# Redesigning a minibinder for an O-methyltransferase

The starting design was a 63-residue minibinder that laid two helices against an O-methyltransferase from the Bacteroidota/Chlorobiota group, close to the target's N-terminus.

Target sequence: MKDSNILDLPKLHFEIEAKSKEIGFTMPSDLFIGTLLKTLITSKPKSKIVELGTGIGLSLSWMIDGMDADSTLITIDNDPKLTEIAKSYFGTDQRVEIICTDASEWIKNYKGEQFDLVFADAWPGKYSETDEILELIKVGGFYIIDDMLAQPNWPEGHQENVNKLIEYLENREDFNLTKLNWSTGIIIATKRY

Starting binder: NDDDDDEEEKRKRLIRLFEALYWNIEEYYELLASGDEDNEDDIDLKRQLVQLVIKQIIEVAAE

Modelled complex:
């Protein structure tokens, strides 16, 4: 079985990949988190999704590819250069709302319906405002994070942040937790109650 | 006019797809040059990704 053999790419994957290289965005494309998000989202018809950390839309393209027509997605990034690029690809998709704002403030002020899936790919919702974002998840909903295994580009001391987050999640009784030594290190959490 | 806007969007898409083709070929070539026997599955995957980019270029060009 070849887990790296991922060929069901979103339509815009290559165009977004090329844009990433053009602007010097040095993070390589990770097909593993993409196919995982797509698979989980497809299992949840009419789902409500939030991504914290839009970037230029690589992960977003995978999540959109997993959504049905009645699903909705909010994606948040504080960098207007990045969100304008993401809007150039997905700004006409009526299911998708791309918001350029501080995710920490957005999390604290959000008063809407709970989410079926949260992908936390930014500091807020992962290393800060963690309690707040987890309370926004429906029973049976997912909290998904990556970059949980040491990477060459980690700043000094970041392993401690990761260790504290893992321990915090392990001590939550209201989530079932699966840790994957796969890709960049992935945690899948499902809200029990 | 609308025809000019559609042609410009097609051109922008093709430019990005040719850039993607360039990078995927570079990565394929690097894997081939490494000589590592453990890379055979990665080489096969990258070859298929190159083929998918080419297929997409042909499809967009024919629109």
């Amino acid at each position: 079985m070849k887990d790296s053999n991922i060929l069901d790419l979103p339509k815009l994957h290559f165009e977004i990949e090329a844009k990433s290289k053009e602007i010097g965005f040095t993070m390589p494309s990770d097909l593993f988190i993409g196919t995982l998000l797509k698979t989980l989202i497809t299992s949840k018809p009419k789902s409500k999704i939030v991504e914290l950390g839009t970037g230029i839309g690589l992960s977003l393209s995978w999540m959109i590819d997993g959504m049905d027509a009645d699903s909705t997605l909010i994606t948040i990034d504080n960098d207007p250069k990045l969100t304008e690029i993401a809007k150039s690809y997905f700004g006409t998709d009526q299911r998708v709302e791309i918001i350029c704002t501080d995710a920490s403030e957005w999390i604290k002020n959000y008063k809407g319906e709970q989410f079926d899936l949260v992908f936390a790919d930014a500091w807020p919702g992962k290393y800060s405002e963690t309690d707040e974002i987890l309370e926004l998840i429906k029973v049976g909903g997912f909290y998904i994070i990556d970059d949980m295994l040491a990477q060459p580009n980690w700043p000094e001391g970041h392993q401690e942040n990761v260790n504290k987050l893992i321990e915090y999640l392990e001590n939550r009784e209201d989530f079932n937790l699966t840790k994957l030594n796969w890709s960049t290190g992935i945690i899948i959490a499902t809200k029990r109650y | 006019n609308d025809d000019d806007d559609d042609e410009e969007e097609k051109r922008k898409r093709l430019i990005r797809l040719f850039e993607a083709l360039y990078w995927n070929i570079e990565e394929y070539y690097e894997l081939l040059a490494s000589g590592d026997e453990d890379n055979e599955d990665d080489i096969d995957l990258k070859r298929q990704l190159v083929q998918l980019v080419i297929k997409q270029i042909i499809e967009v060009a024919a629109e």

The binder's first helix ran along a helical, largely charged stretch of the target, where binder Arg13 formed a salt bridge with Glu15 and binder Glu27 formed another with Lys21. The second helix faced the target's N-terminal loop, from Lys2 to Lys11. Both helices touched target Phe14, through binder Ala20, Leu49, Leu52 and Val53.

All structures and binding outcomes here came from computer models, and none was measured. A script chose the substitutions, applying them each time to the best design so far, initially the starting design.

## Trial 1: L49M

Binder Leu49, on the second helix, rested against target Phe14. With L49M, the binder was predicted to engage the target about as tightly as the starting design, which was kept. Met49 reached target Leu9 and Leu31 as well as Phe14, while binder Gln48 left Leu7 for a hydrogen bond to the Ser4 backbone. The gains and losses may have cancelled.

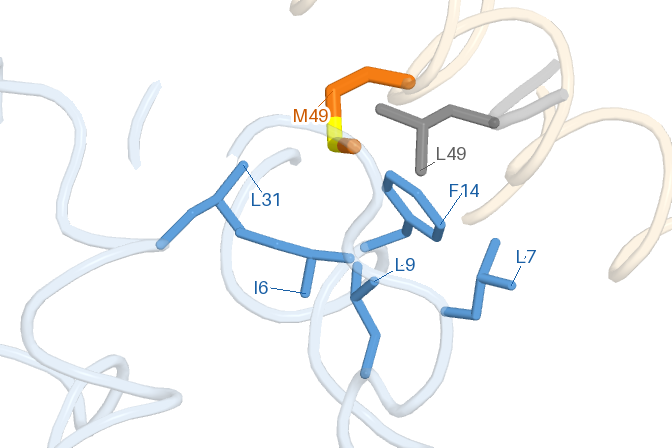
L49M near target Leu9, Phe14 and Leu31, with the old side chain gray, the new one orange and target residues blue. These views use one predicted model apiece and draw its polar contacts as dashes; the description keeps to bonds found in a majority of the models.

## Trial 2: D41P/L45I

On the second helix, binder Asp41 formed a salt bridge with target Lys2, and Leu45 grazed the loop from Ser4 to Leu7. The D41P/L45I variant was modelled as binding about as strongly as the best design so far and was set aside. Pro41 still touched Lys2, and Ile45 met Lys2, Ser4 and Asn5. Binder Asp42 took over the salt bridge, probably making up for the missing charge.

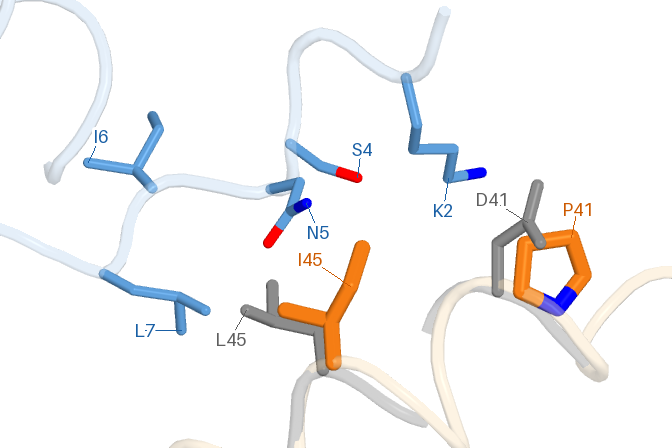
D41P/L45I beside the target loop containing Lys2, Ser4 and Asn5.

## Trial 3: E19G/L49K

Binder Glu19, on the first helix, sat near the like-charged target Glu22, while Leu49 touched Phe14. The predicted effect of E19G/L49K was a large reduction in binding, and the pair was dropped. The variant could not be placed reliably on the target. Glycine tends to loosen helices, and lysine brings charge to a nonpolar patch, so either could have been responsible.

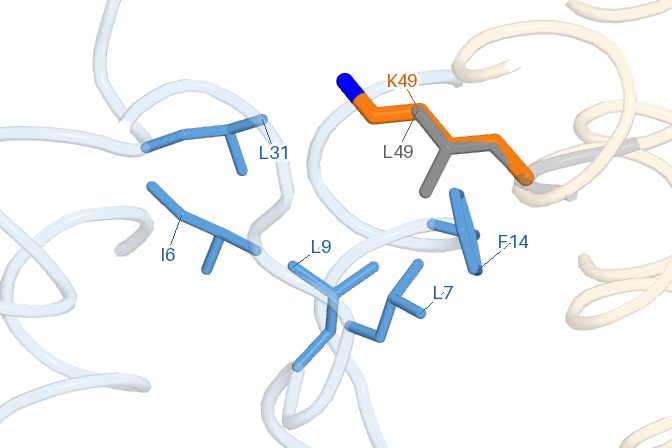
L49K with target Leu7, Leu9, Phe14 and Leu31.

## Trial 4: D41E/L49R

This trial changed binder Asp41, the partner of target Lys2, and Leu49, beside target Phe14. The modelled D41E/L49R complex was about as tight as that of the best design so far, which stayed in place. Glu41 preserved the salt bridge, and Arg49 lay against Phe14 while hydrogen bonding to the Ser4 backbone, though some contacts elsewhere disappeared. Position 49 could apparently accommodate a positive charge when its tip found a polar partner.

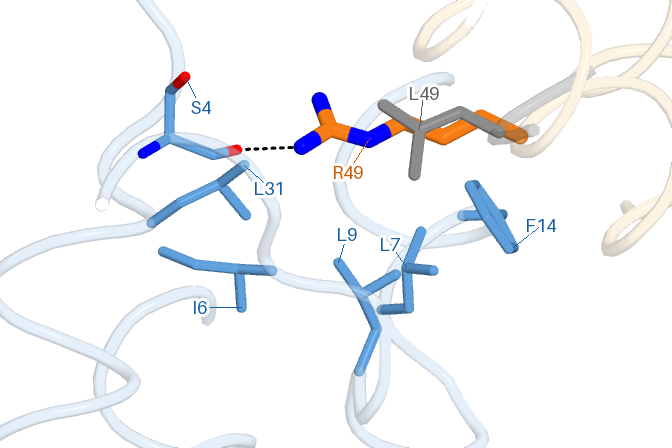
L49R with target Ser4, Leu7 and Phe14.

## Trial 5: E19W/V53L

Binder Glu19 lay near target Glu22, and Val53, on the second helix, touched Phe14. For E19W/V53L, predicted affinity stayed roughly level, so neither substitution was retained. Trp19 found no lasting partner, Leu53 kept the Phe14 contact, and binder Leu49 picked up Leu9. The added bulk seemed to offer little, even with the like charge removed.

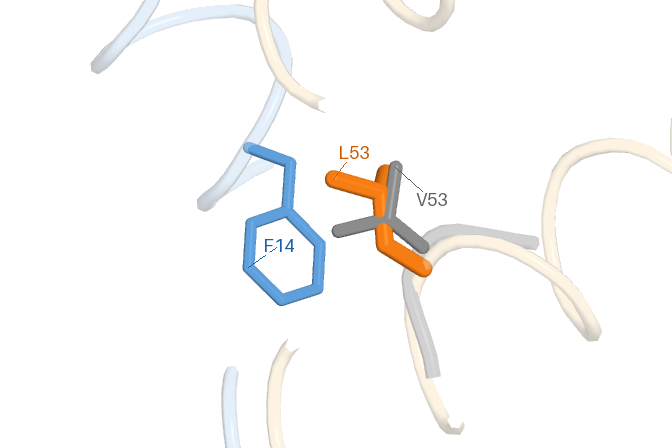
V53L beside target Phe14.

## Trial 6: R16E/A20P

On the first helix, binder Arg16 leaned on target Glu15 and Ala20 on Phe14. The R16E/A20P binder was expected to engage the target less tightly than the best design so far and was discarded. No dependable binding position emerged. Glutamate could repel Glu15, and proline in mid-helix removes a backbone hydrogen bond, but this trial could not separate those effects.

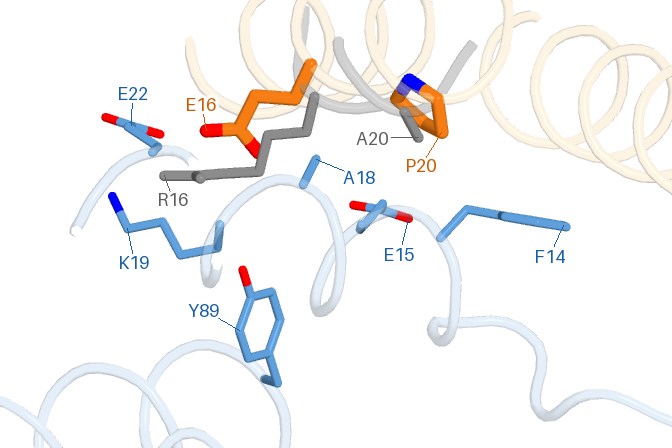
R16E/A20P with target Phe14, Glu15 and Ala18.

## Trial 7: R13K/N24H

Binder Arg13 paired with target Glu15 while lying close to the like-charged Lys11, and binder Asn24 hydrogen bonded to Glu17. The R13K/N24H variant was computed to bind more weakly and was not kept. Its position on the target was uncertain. Lysine preserves the charge but lacks arginine's broad hydrogen-bonding tip, which may have mattered; histidine may also have fitted poorly.

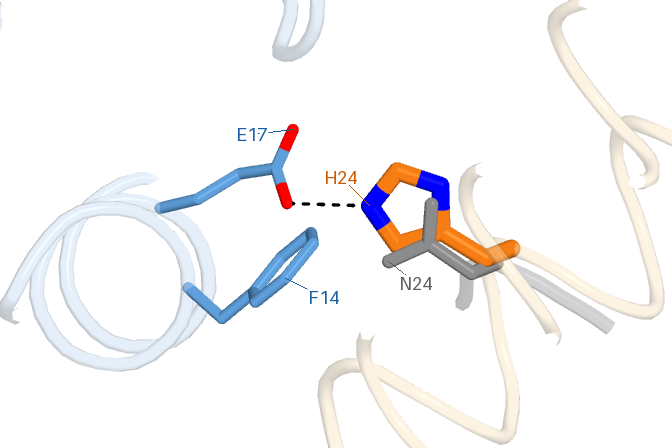
N24H near target Phe14 and Glu17.

## Trial 8: W23D/N24W

Binder Trp23, on the first helix, lay against target Lys21, next to the hydrogen bond between binder Asn24 and target Glu17. The predicted effect of W23D/N24W was a steep fall in binding, and the starting design remained. The models gave no trustworthy arrangement. Losing the broad ring at position 23 could have removed useful packing, while tryptophan at 24 could have crowded the interface.

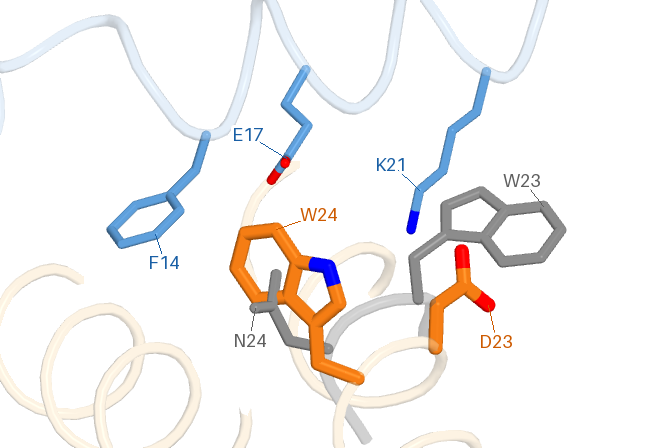
W23D/N24W with target Phe14, Glu17 and Lys21.

## Trial 9: R13M/E19S

Binder Arg13 and Glu19 each lay near a like charge, target Lys11 and Glu22 respectively, and Arg13 also paired with Glu15. The R13M/E19S complex was predicted to be looser than that of the best design so far, so the pair was dropped. Its geometry was unresolved. Methionine cannot form the Glu15 salt bridge, and serine favors helices less than glutamate does; these costs perhaps outweighed any relief from repulsion.

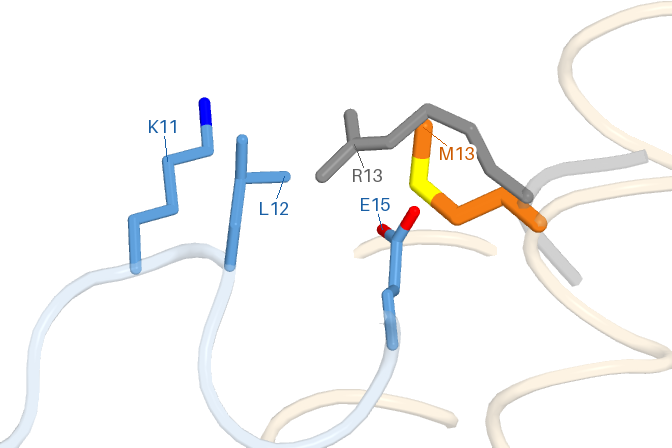
R13M with target Lys11, Leu12 and Glu15.

## Trial 10: E27D/L49Y

Binder Glu27 formed a salt bridge with target Lys21, and Leu49 touched Phe14. For E27D/L49Y, predicted affinity rose, and this variant became the best design so far.

Asp27 maintained the salt bridge. Tyr49 nestled among target Leu7, Leu9, Phe14 and Leu31 and hydrogen bonded to the Ile6 backbone. Elsewhere, binder Asn24 lost its bond to Glu17, and Arg13 and Leu52 lost some packing. Tyrosine's ring and hydroxyl plausibly suited a nonpolar pocket edged by exposed backbone, although neither substitution was tested alone.

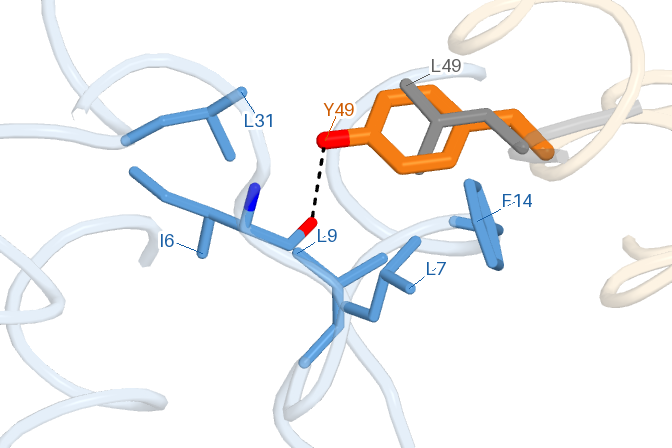
L49Y among target Ile6, Leu7, Leu9, Phe14 and Leu31.

## Trial 11: R13Q/R16H

In the updated design, binder Arg13 and Arg16 both formed salt bridges with target Glu15, and Arg16 also touched Tyr89. The R13Q/R16H binder was predicted to engage the target less tightly than the best design so far and was set aside. Gln13 hydrogen bonded to Glu15, while His16 bonded to Glu22. These largely neutral side chains were probably weaker partners for the acidic surface.

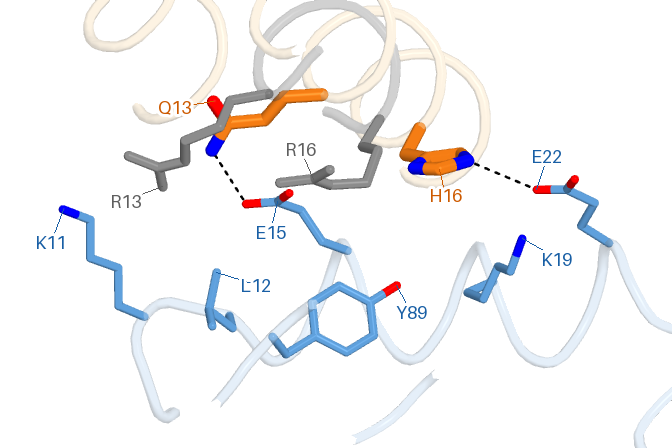
R13Q/R16H with target Glu15, Glu22 and Tyr89.

## Trial 12: R16L/E19M

Binder Arg16 contacted target Glu15 and Tyr89, and Glu19 still sat near Glu22. The R16L/E19M variant was computed to bind more strongly than the best design so far, and both substitutions were carried forward.

Leu16 settled against target Ala18 and Lys19, and Met19 against Glu22. Binder Asp42 replaced Asp41 in the Lys2 salt bridge, Leu45 gained Asn5 and Leu7, and Asp27 lost Lys21. Even charged target residues have nonpolar stems, and covering these while removing a repulsion may explain the pair's advantage. Arg13 remained to serve Glu15.

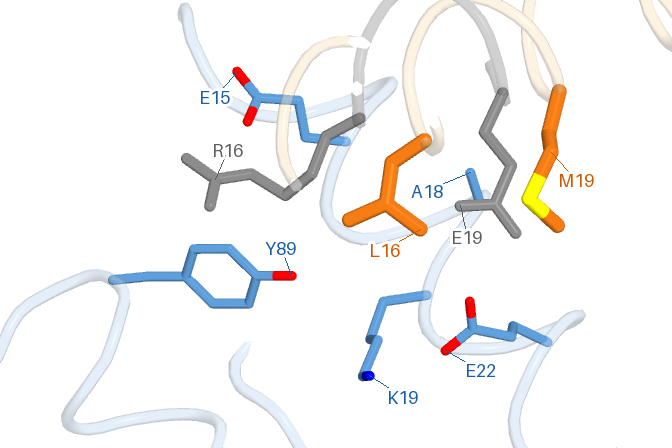
R16L/E19M with target Ala18, Lys19 and Glu22.

## Trial 13: N24L/Q48R

Binder Asn24 now only brushed target Phe14, while Gln48, on the second helix, rested on Leu7. The predicted effect of N24L/Q48R on binding was about neutral, and the pair was not adopted. Leu24 made fuller contact with Phe14, but Arg48 scarcely reached Leu7, and binder Leu45 lost that partner too. Better packing in one place may have been offset in the other.

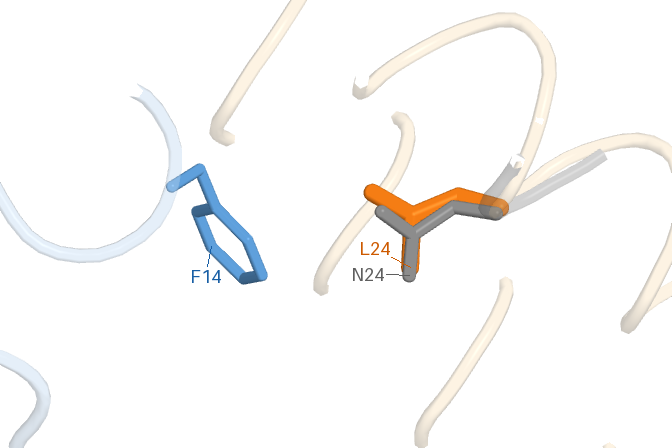
N24L beside target Phe14.

## Trial 14: L52I

Binder Leu52, on the second helix, had only glancing contact with target Leu7 and Phe14 at this stage. The L52I complex was predicted to be tighter, making it the best design so far. Ile52 sat firmly against Phe14. Because this substitution came alone, it could be credited with the gain. Isoleucine is the same size as leucine but branches nearer the backbone, which probably fitted the ring better.

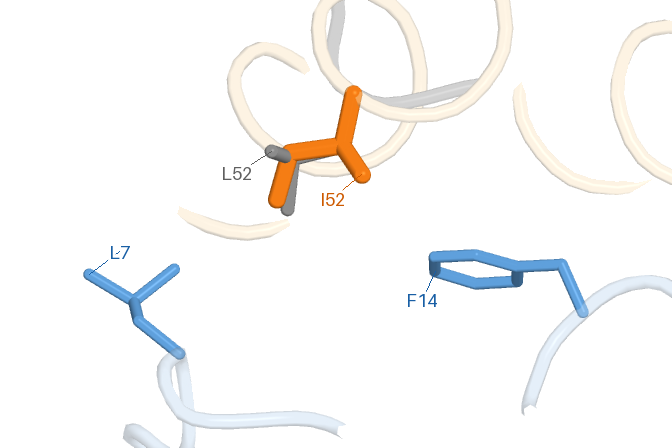
L52I with target Leu7 and Phe14.

## Trial 15: V50I/I58E

Binder Val50 and Ile58, both on the second helix, had no lasting contact with the target. For V50I/I58E, expected affinity stayed about level, and the substitutions were left behind. Neither new side chain engaged the target, although a backbone hydrogen bond appeared between binder Asp38 and target Lys2. Both positions seemed too peripheral to matter much.

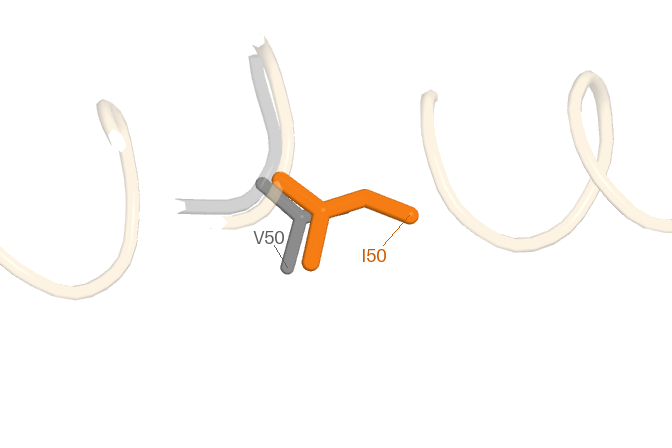
V50I, with no target residue close enough to be drawn.

## Trial 16: R13G/Y49R

Binder Arg13 held target Glu15, while Tyr49 bonded to the Ile6 backbone and touched Leu7, Leu9 and Phe14. The R13G/Y49R binder was predicted to engage the target far less tightly than the best design so far and was discarded. It had no reliable placement. Arginine had been tolerated at position 49 in place of leucine, but here it displaced tyrosine as the Glu15 salt bridge was also removed, probably weakening both helices' hold.

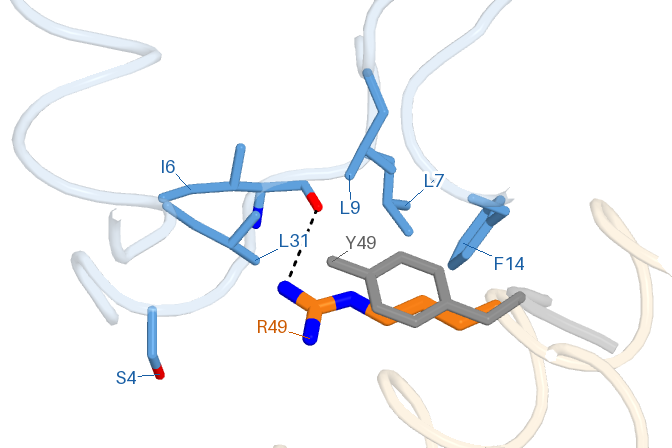
Y49R with target Ile6, Leu7, Leu9 and Phe14.

## Trial 17: R13Y

Binder Arg13 lay against target Glu15 and formed a salt bridge with it. The R13Y variant was modelled as binding far more weakly than the best design so far and was not kept. No convincing complex emerged. This lone substitution suggested that an aromatic ring could not replace arginine's charge and reach, consistent with the predicted losses in every other variant that changed Arg13.

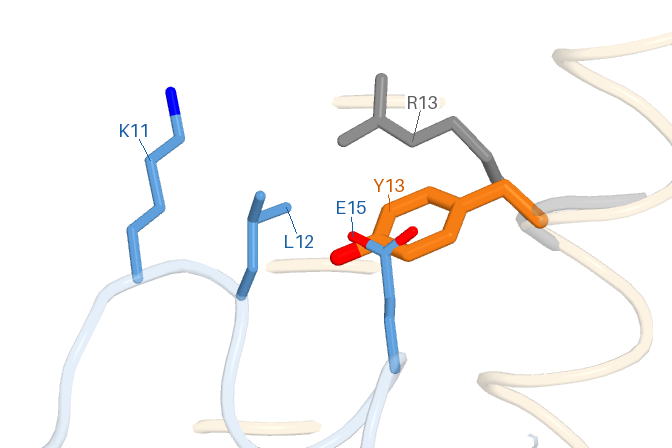
R13Y, laid onto the earlier design's pose, with target Lys11, Leu12 and Glu15.

## Trial 18: L16H/V53Y

Binder Leu16 touched target Ala18 and Lys19, and Val53 touched Phe14. The predicted effect of L16H/V53Y was a large reduction in binding, so the pair was dropped. The binder's position was again uncertain. Histidine may have suited the nonpolar contact poorly, and tyrosine may have been too bulky at position 53, where leucine had been tolerated.

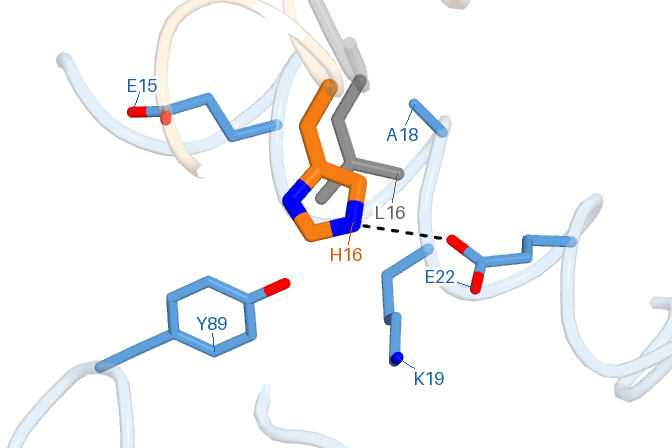
L16H with target Glu15, Ala18 and Lys19.

## The final design

The best design overall came from trial 14 and carried R16L/E19M/E27D/L49Y/L52I. It was predicted to bind far more strongly than the starting design, with a confidently modelled interface.

Final binder: NDDDDDEEEKRKRLILLFMALYWNIEDYYELLASGDEDNEDDIDLKRQYVQIVIKQIIEVAAE

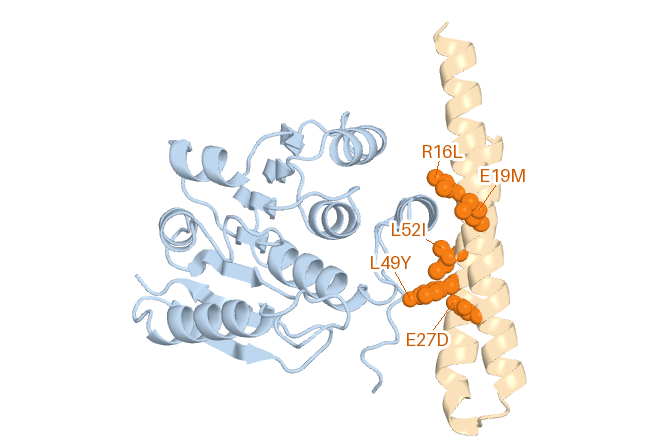
The final complex, with the target pale blue, the binder pale orange and side chains that differ from the start as orange spheres.

## What this target wants from a binder

The predictions favor close nonpolar packing around target Phe14, supplied by binder Tyr49, Ile52 and Val53. Tyrosine at 49 also reaches target Leu7 and Leu9 and bonds to the Ile6 backbone. Position 52 prefers isoleucine to leucine, and a modest aliphatic side chain appears sufficient at 53.

On the first helix, the predictions favor arginine at 13, paired with target Glu15. Beyond it, they favor leucine at 16 together with methionine at 19, covering target Ala18, Lys19 and Glu22, and keeping Trp23 against Ala18 and Lys21. Supporting contacts come from an acidic residue near target Lys2, binder Leu45 and Gln48 against Leu7, and binder Gln56 bonded to the Lys11 backbone.

The clearest change to avoid is replacing Arg13. Glycine or proline within the first helix, histidine at 16, the W23D/N24W pair and tyrosine at 53 also look risky, though those warnings all rest on substitutions tested in pairs.